Client: The target is adenosylmethionine decarboxylase: MNTSGIQSIAVKVSGSNSALLDDADGLQKLMRDIAEAAGLHHLESVTHQFSPQGISAALLLSESHIAIHTWPESGVAYIAMTTCKMLDDDKLQQIKELAAQLLGAKNIIMKEMTL

The starting nanobody, numbered sequentially along its chain, is: EVQLVESGGGLVQPGGSLRLSCAASGFTFSKGAMYWVRQAPGKGLEWVATIMRTGRLKYYVDSVKGRFTISRDNAKKSLYLQMNSLRAEDTAVYYCARFRLPPLSDDEWEVGPEYRGQGTLVTVSS

This is the structural model for those sequences.
């Protein structure tokens, strides 16, 4: 890769529906839909479901990854994503829309950093 | 001025079909998600379907999956809802809405559909 850097994106959602945050299949679909919106190819995934609730999951991409961690009891989730393919503002907005839609979020914060 | 104008509602028998349309203006239609929501008599608003900006990603409430299809035509700035196998429980006023897209630099913002039209009434009755 001869690109100038790595983009890191952090998303926090709050006020989310607890059932959606404890739905492993739904969280994997969210990560696949984010990859599609970003124009990235997904490879493999891993999911760990905590007791009594909450999920940590990751989706491996060709040269990067998406991870999600949820706290259904608090209505909170964090999404972390790193990519070498720089995402423009339109793609970043699509990721916000997907997270808000599929997690039933009432509030969302996104921060971006380029290394 | 953001405008969303719904049309295509009417009276239809159970098992019938209708196609709803929404004409949009006053914003960049192709850069945001669009929604259909409905309000049954005496009930609150229920989300029905979402379509992302290119039309490739679509999402539906479970009660309409397999029966309803959301679509969009970005060149015509139009949103559609094809409703098949209609049931009495689908009786409602249907609204189209856009997703609010605050600037990326905002810290935290409320999310949700923005409604502008008067809706179109769908009645499913024998």
């Amino acid at each position: 890769m001869n690109t100038s850097g790595i983009q890191s994106i952090a998303v926090k959602v709050s006020g989310s529906n607890s059932a959606l945050l404890d739905d492993a299949d739904g969280l994997q679909k969210l990560m696949r839909d984010i990859a599609e919106a970003a124009g990235l190819h997904h490879l493999e995934s891993v999911t760990h479901q905590f007791s009594p609730q909450g999920i940590s999951a990751a989706l491996l991409l060709s040269e990067s990854h998406i991870a999600i961690h949820t706290w259904p009891e608090s209505g909170v989730a964090y999404i972390a994503m790193t990519t070498c393919k720089m995402l423009d503002d339109d793609k970043l907005q699509q990721i916000k829309e997907l997270a808000a839609q599929l997690l039933g979020a009432k509030n969302i914060i996104m921060k971006e950093m380029t290394l | 001025e953001v405008q969303l104008v719904e049309s295509g509602g009417g009276l239809v028998q159970p098992g019938g079909s209708l196609r709803l349309s929404c004409a949009a203006s006053g914003f960049t239609f192709s850069k945001g998600a669009m929604y259909w929501v409905r309000q049954a008599p005496g009930k609150g608003l229920e989300w029905v379907a979402t379509i992302m900006r290119t039309g490739r990603l679509k999402y539906y409430v479970d009660s309409v999956k397999g029966r309803f299809t959301i679509s969009r035509d970005n060149a015509k700035k139009s949103l559609y809802l094809q409703m098949n196998s209609l049931r009495a429980e689908d009786t409602a006023v249907y609204y189209c809405a856009r997703f609010r897209l605050p600037p990326l630099s905002d810290d935290e913002w409320e999310v949700g559909p923005e409604y502008r039209g008067q809706g179109t009434l769908v009645t499913v009755s024998s």

Consultant: All structures and effects on binding discussed here are computed, not measured.

Client: What does T50I do in the binder's CDR2?

Consultant: T50 rests against Q101 on a target helix and hydrogen-bonds to it. The mutation is predicted to be harmful. No reliable pose emerges, but isoleucine lacks a hydroxyl, so losing that bond is a plausible cause.

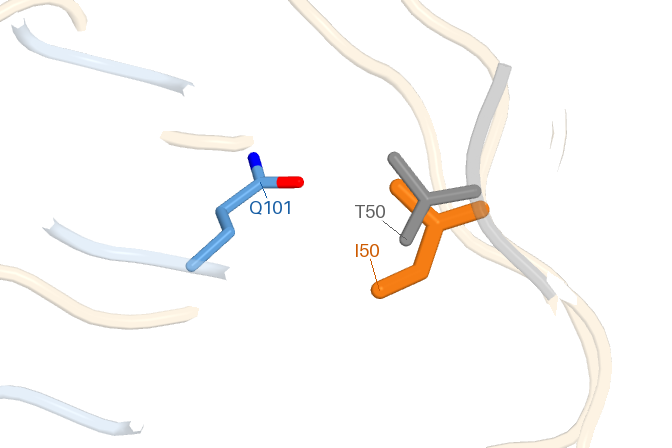
T50I beside target Q101, with the old side chain gray, the new one orange and target residues blue. Each close-up shows one of several predicted models, with close polar atoms joined by dashes; the text follows the consensus of the predictions, so the two can differ.

Client: What about L57K, also in CDR2?

Consultant: L57 touches D33, E36 and L98 on the target's helices. Predicted binding is greatly improved, making this the best design so far. K57 forms salt bridges with D33 and E36, so a long, positive side chain seems to suit this acidic patch.

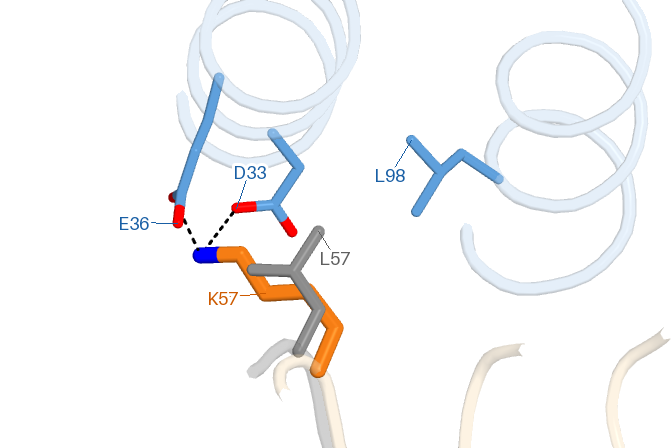
L57K with target D33, E36 and L98.

Client: And adding D107Y in CDR3?

Consultant: D107 only grazes I108 on the target's strand. The mutation is predicted to destabilize the complex severely and is dropped. There is no dependable pose, and that faint contact does not explain the loss.

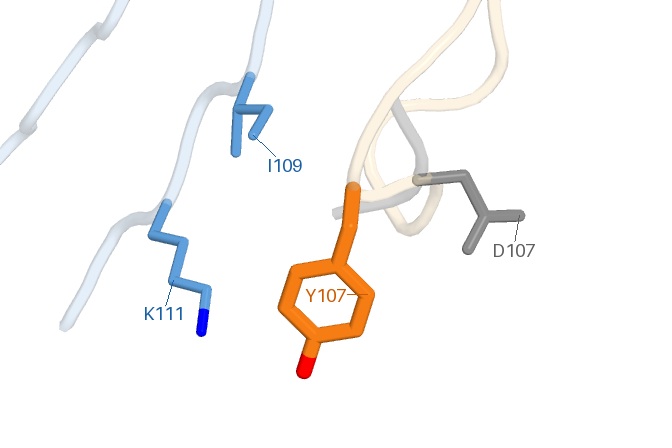
D107Y near target I109 and K111.

Client: How does M52L/R56K/P103D/W109Y fare?

Consultant: Binder M52 lies against target E97, L98 and Q101, R56 pairs with E36, and P103's backbone bonds to K96. W109 covers K96, E97, A100 and I108, also bonding to I108 backbone to backbone. This mutant is predicted to weaken binding greatly. Shrinking the tryptophan may cost packing, but without a credible pose or separate mutants, the cause stays open.

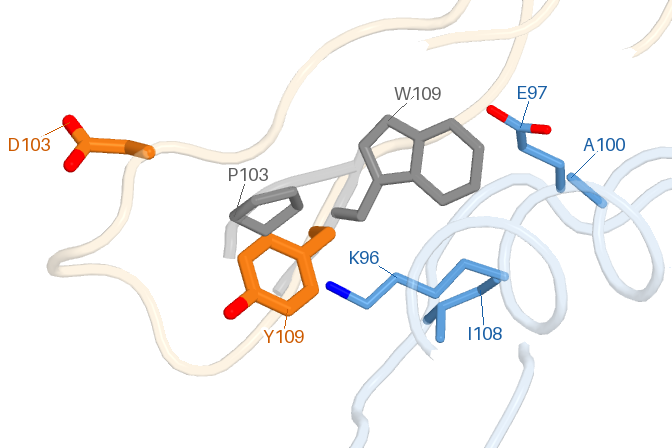
W109Y and P103D with target K96, E97, A100 and I108.

Client: What about F99R in CDR3?

Consultant: F99 has no lasting target contact in this design. Predicted binding is sharply reduced. The mutant cannot be placed reliably, and the contacts offer no explanation.

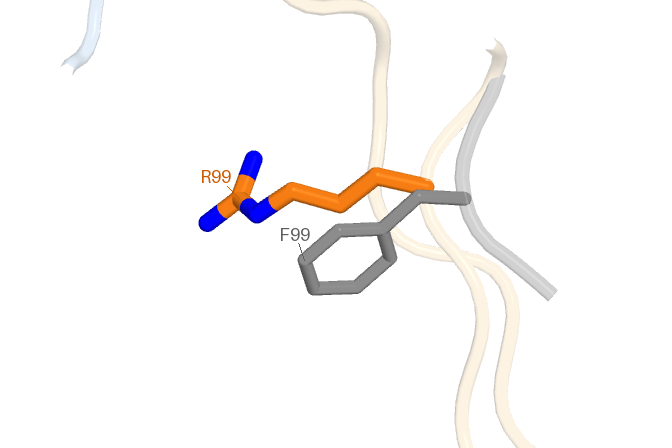
F99R, with no target residue close enough to draw.

Client: And R53Q in CDR2?

Consultant: R53 forms salt bridges with target D90 and E97 and leans on Q94. The mutation is predicted to be harmless, though it is not adopted. Q53 still meets Q94, suggesting that those bridges add little, perhaps because water competes for the charges.

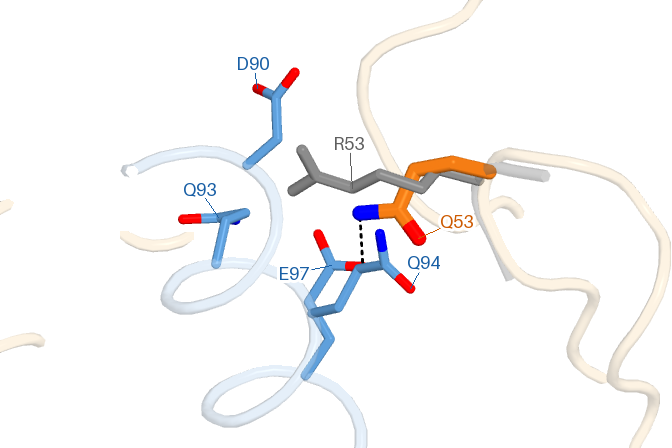
R53Q with target D90, Q93, Q94 and E97.

Client: What if it comes as part of R53Q/R56S/P102T/E108D?

Consultant: Besides R53's contacts, binder R56 pairs with target E36, P102 touches Q93, K96 and E97, and E108 bonds to N107 and touches I109. The combination is predicted to strengthen binding and becomes the best design so far. Q53 keeps Q94 and D108 keeps I109, while S56 and T102 make no steady contact. Binder K57 gains packing against target E36, and Y59 against L98, which might offset the losses, but no single mutation can be credited.

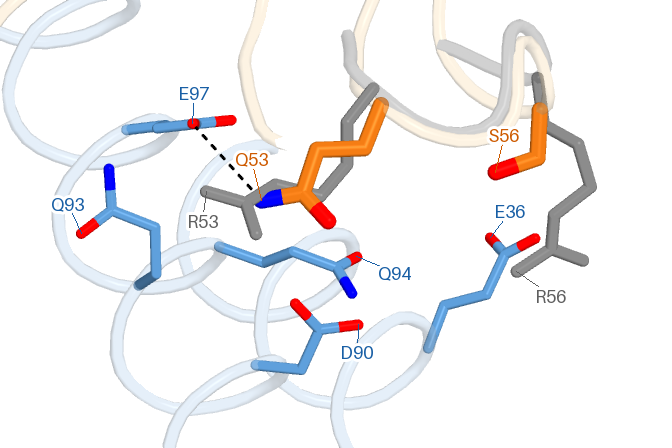
R53Q and R56S with target E36, D90, Q93, Q94 and E97.

Client: From there, what does S56R/K57L/F99R/D107Y do?

Consultant: Binder S56 is free, and K57 bridges to target D33 and E36. F99 now touches E97 and A100, while D107 touches K111 and shares a backbone hydrogen bond with M110. The set is predicted to be helpful and is carried forward.

R56 regains its salt bridge to E36, and L57 lies against D33 and E36. R99 pairs with E97, touches A100 and hydrogen-bonds to Q101, while Y107 keeps the aspartate's contacts. F99R and D107Y are each predicted to be very harmful alone in the earlier background, so context evidently matters. Perhaps replacing binder P102 lets CDR3 settle differently, though nothing isolates that effect.

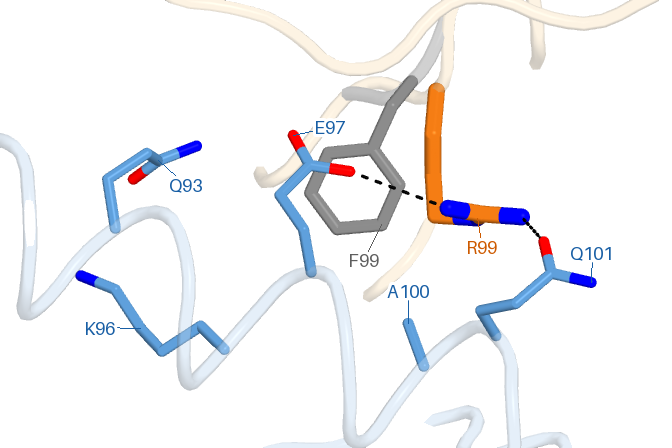
F99R with target Q93, K96, E97, A100 and Q101.

Client: How about L57T?

Consultant: L57 sits against target D33 and E36. The mutation is predicted to be very harmful. T57 merely brushes D33 and L98, and binder R99 loses its bridge to E97. Threonine is probably too short for a patch that both leucine and lysine reach.

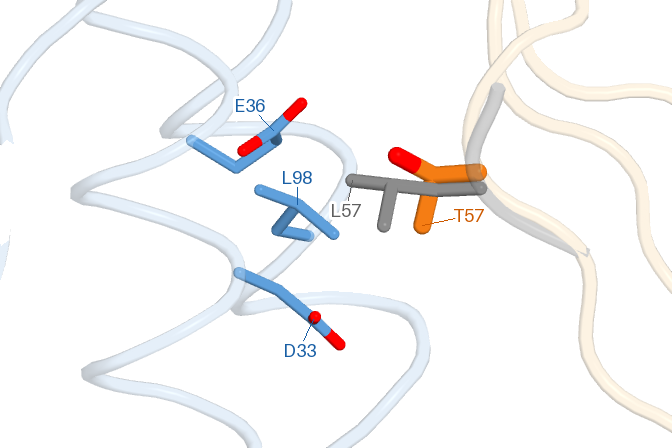
L57T with target D33, E36 and L98.

Client: And T50S/Q53H/L57S/V111T?

Consultant: Binder T50 bonds to target Q101, Q53 touches Q94, and L57 meets D33 and E36. V111 nestles among A100, A105, K106 and I108. Predicted binding is greatly reduced. S50 keeps its bond, H53 makes only glancing contact, S57 bonds to Q94, and T111 bonds to the backbone of A105 and K106. New hydrogen bonds apparently fail to replace lost packing. The short residue at 57 echoes L57T, though the others may contribute.

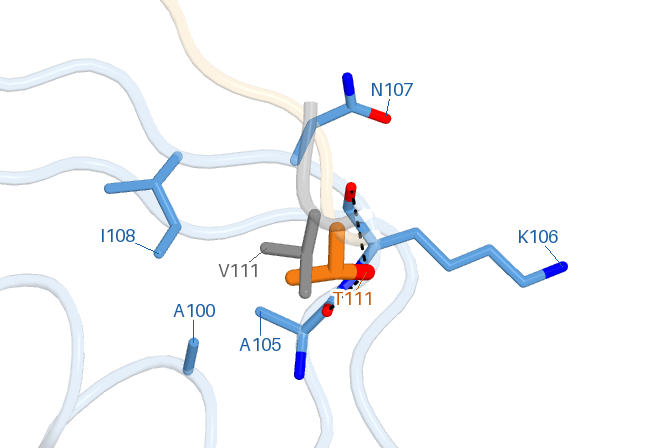
V111T with target A100, A105, K106, N107 and I108.

Client: What does R56K do alone?

Consultant: R56 has a salt bridge with target E36. Predicted binding is essentially unchanged, and arginine stays. K56 hardly reaches E36, which suggests that this bridge is dispensable.

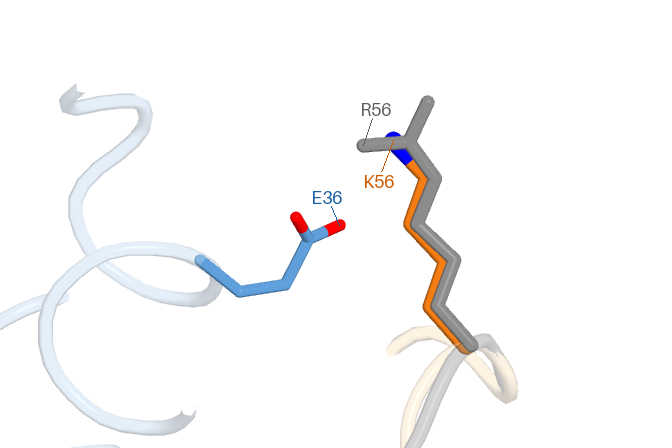
R56K beside target E36.

Client: And T50L?

Consultant: T50 still touches and hydrogen-bonds to target Q101. Leucine is predicted to destabilize the complex. It only skims Q101 and L102, and binder R99 loses its bridge to E97. Together with T50I, this suggests that the site prefers a small hydroxyl-bearing residue to a larger hydrophobic one.

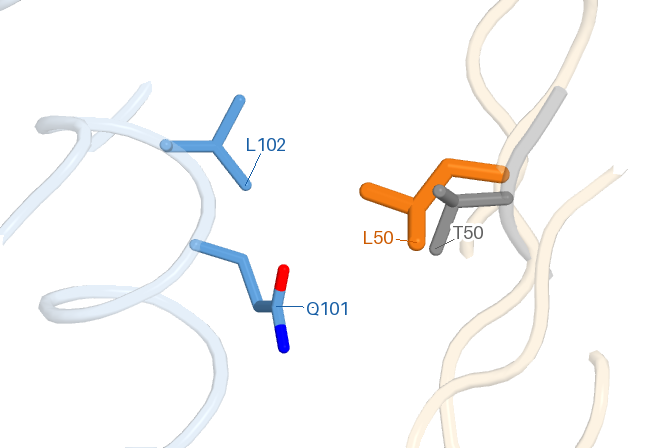
T50L with target Q101 and L102.

Client: What happens with Q53Y/R99K/Y107W/V111G?

Consultant: Binder Q53 touches target Q94, and R99 engages E97, A100 and Q101. Y107 and V111 hold the strand through backbone bonds to M110 and K106, with packing alongside. The mutant is predicted to weaken binding severely. The pose shifts: Y53 bonds to E97, W107 moves onto E97, A100 and A105, and K99 and G111 lose steady contact. Binder D108 also lets go of target N107 and I109, so disengaging the strand is a likely shared cause.

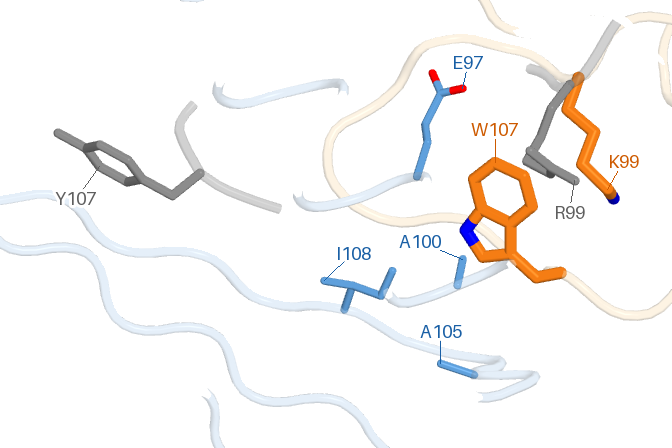
Y107W and R99K with target E97, A100, A105 and I108, the old binder laid onto the new pose.

Client: And K31V/Y59V/L104I/Y107F?

Consultant: Binder K31, in CDR1, pairs with target D90. Y59 spans K29, D33, L98, Q101 and L102, hydrogen-bonding to D33. L104 grazes N107, and Y107 holds M110 and K111. Together the mutations are predicted to be very harmful. I104 and F107 preserve the old contacts, but V31 loses D90 and V59 only touches D33. That points toward the valines, without separating their effects.

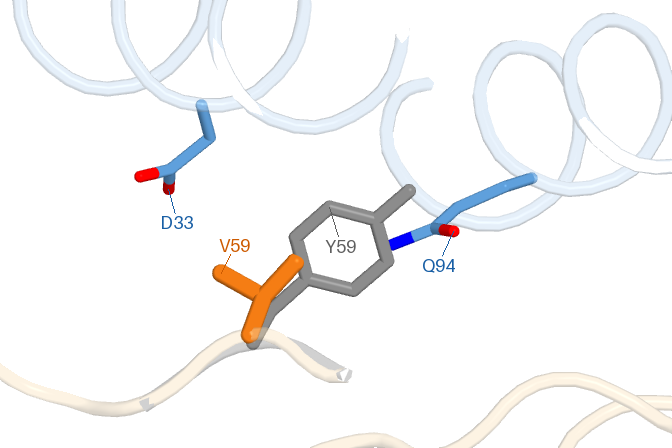
Y59V with target D33 and Q94, the old binder laid onto the new pose.

Client: What about D108E?

Consultant: Binder D108 hydrogen-bonds to target N107 and touches I109. The mutation is predicted to stabilize the complex, giving a new best design so far. E108 retains those contacts and also packs against N107. Its extra methylene probably gives a better reach along the strand, even though binder V111 loses contact with A100 and A105.

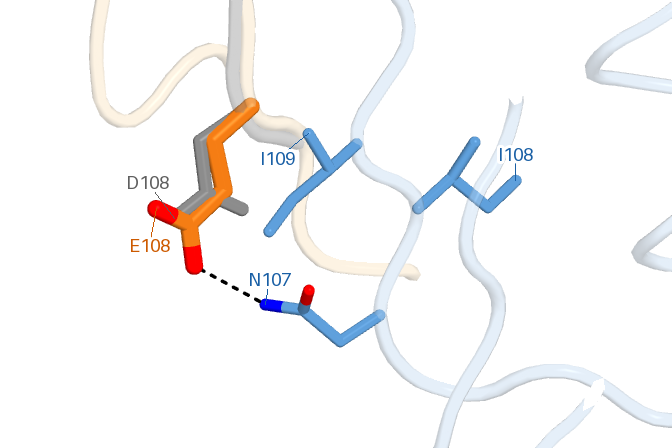
D108E with target N107, I108 and I109.

Client: And L104H?

Consultant: Binder L104 is only just in contact with target N107. The mutation is predicted to be harmless, but is not kept. H104 has no persistent contact, so this position probably contributes little.

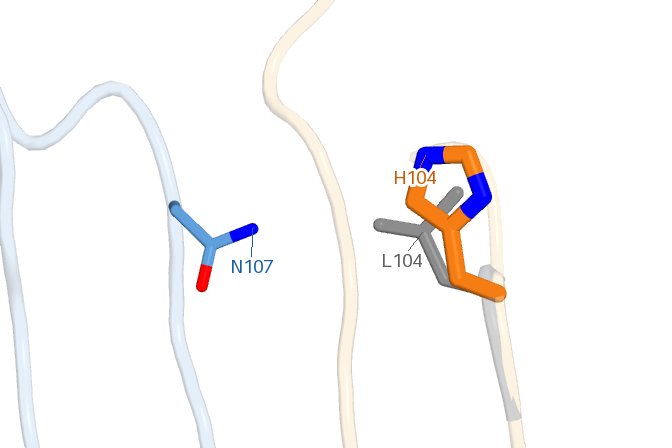
L104H near target N107.

Client: Which design is best overall?

Consultant: It carries R53Q/F99R/P102T/D107Y relative to the start, and its predicted binding is greatly improved, with a confidently modelled interface: EVQLVESGGGLVQPGGSLRLSCAASGFTFSKGAMYWVRQAPGKGLEWVATIMQTGRLKYYVDSVKGRFTISRDNAKKSLYLQMNSLRAEDTAVYYCARRRLTPLSDYEWEVGPEYRGQGTLVTVSS

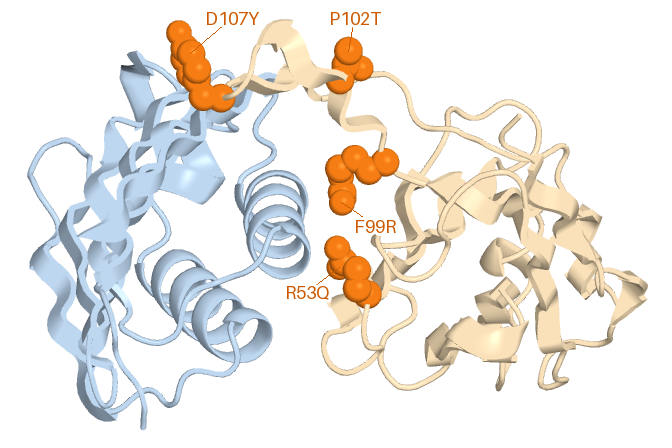
The whole final complex, with the target pale blue, the binder pale orange and side chains that differ from the start as orange spheres.

Client: So what does this target want from a binder?

Consultant: The predictions favor gripping both its helices and its strand. Against the helices, they favor a small hydroxyl at binder position 50 for target Q101, leucine or lysine at 57 to reach D33 and E36, and probably a broad aromatic at 59. Binder M52 adds packing on E97 and L98, and arginine at 99 suits E97 and Q101, given the accompanying mutations.

Along the strand, they favor backbone bonds from binder Y107, W109 and V111 to target M110, I108 and K106, and glutamate over aspartate at binder position 108. Positions 53, 56 and 104 tolerate some change. The predictions argue against larger hydrophobic residues at 50, short ones at 57 and, less certainly, shrinking 59, 109 or 111. They also warn against assuming that a mutation behaves alike in every background.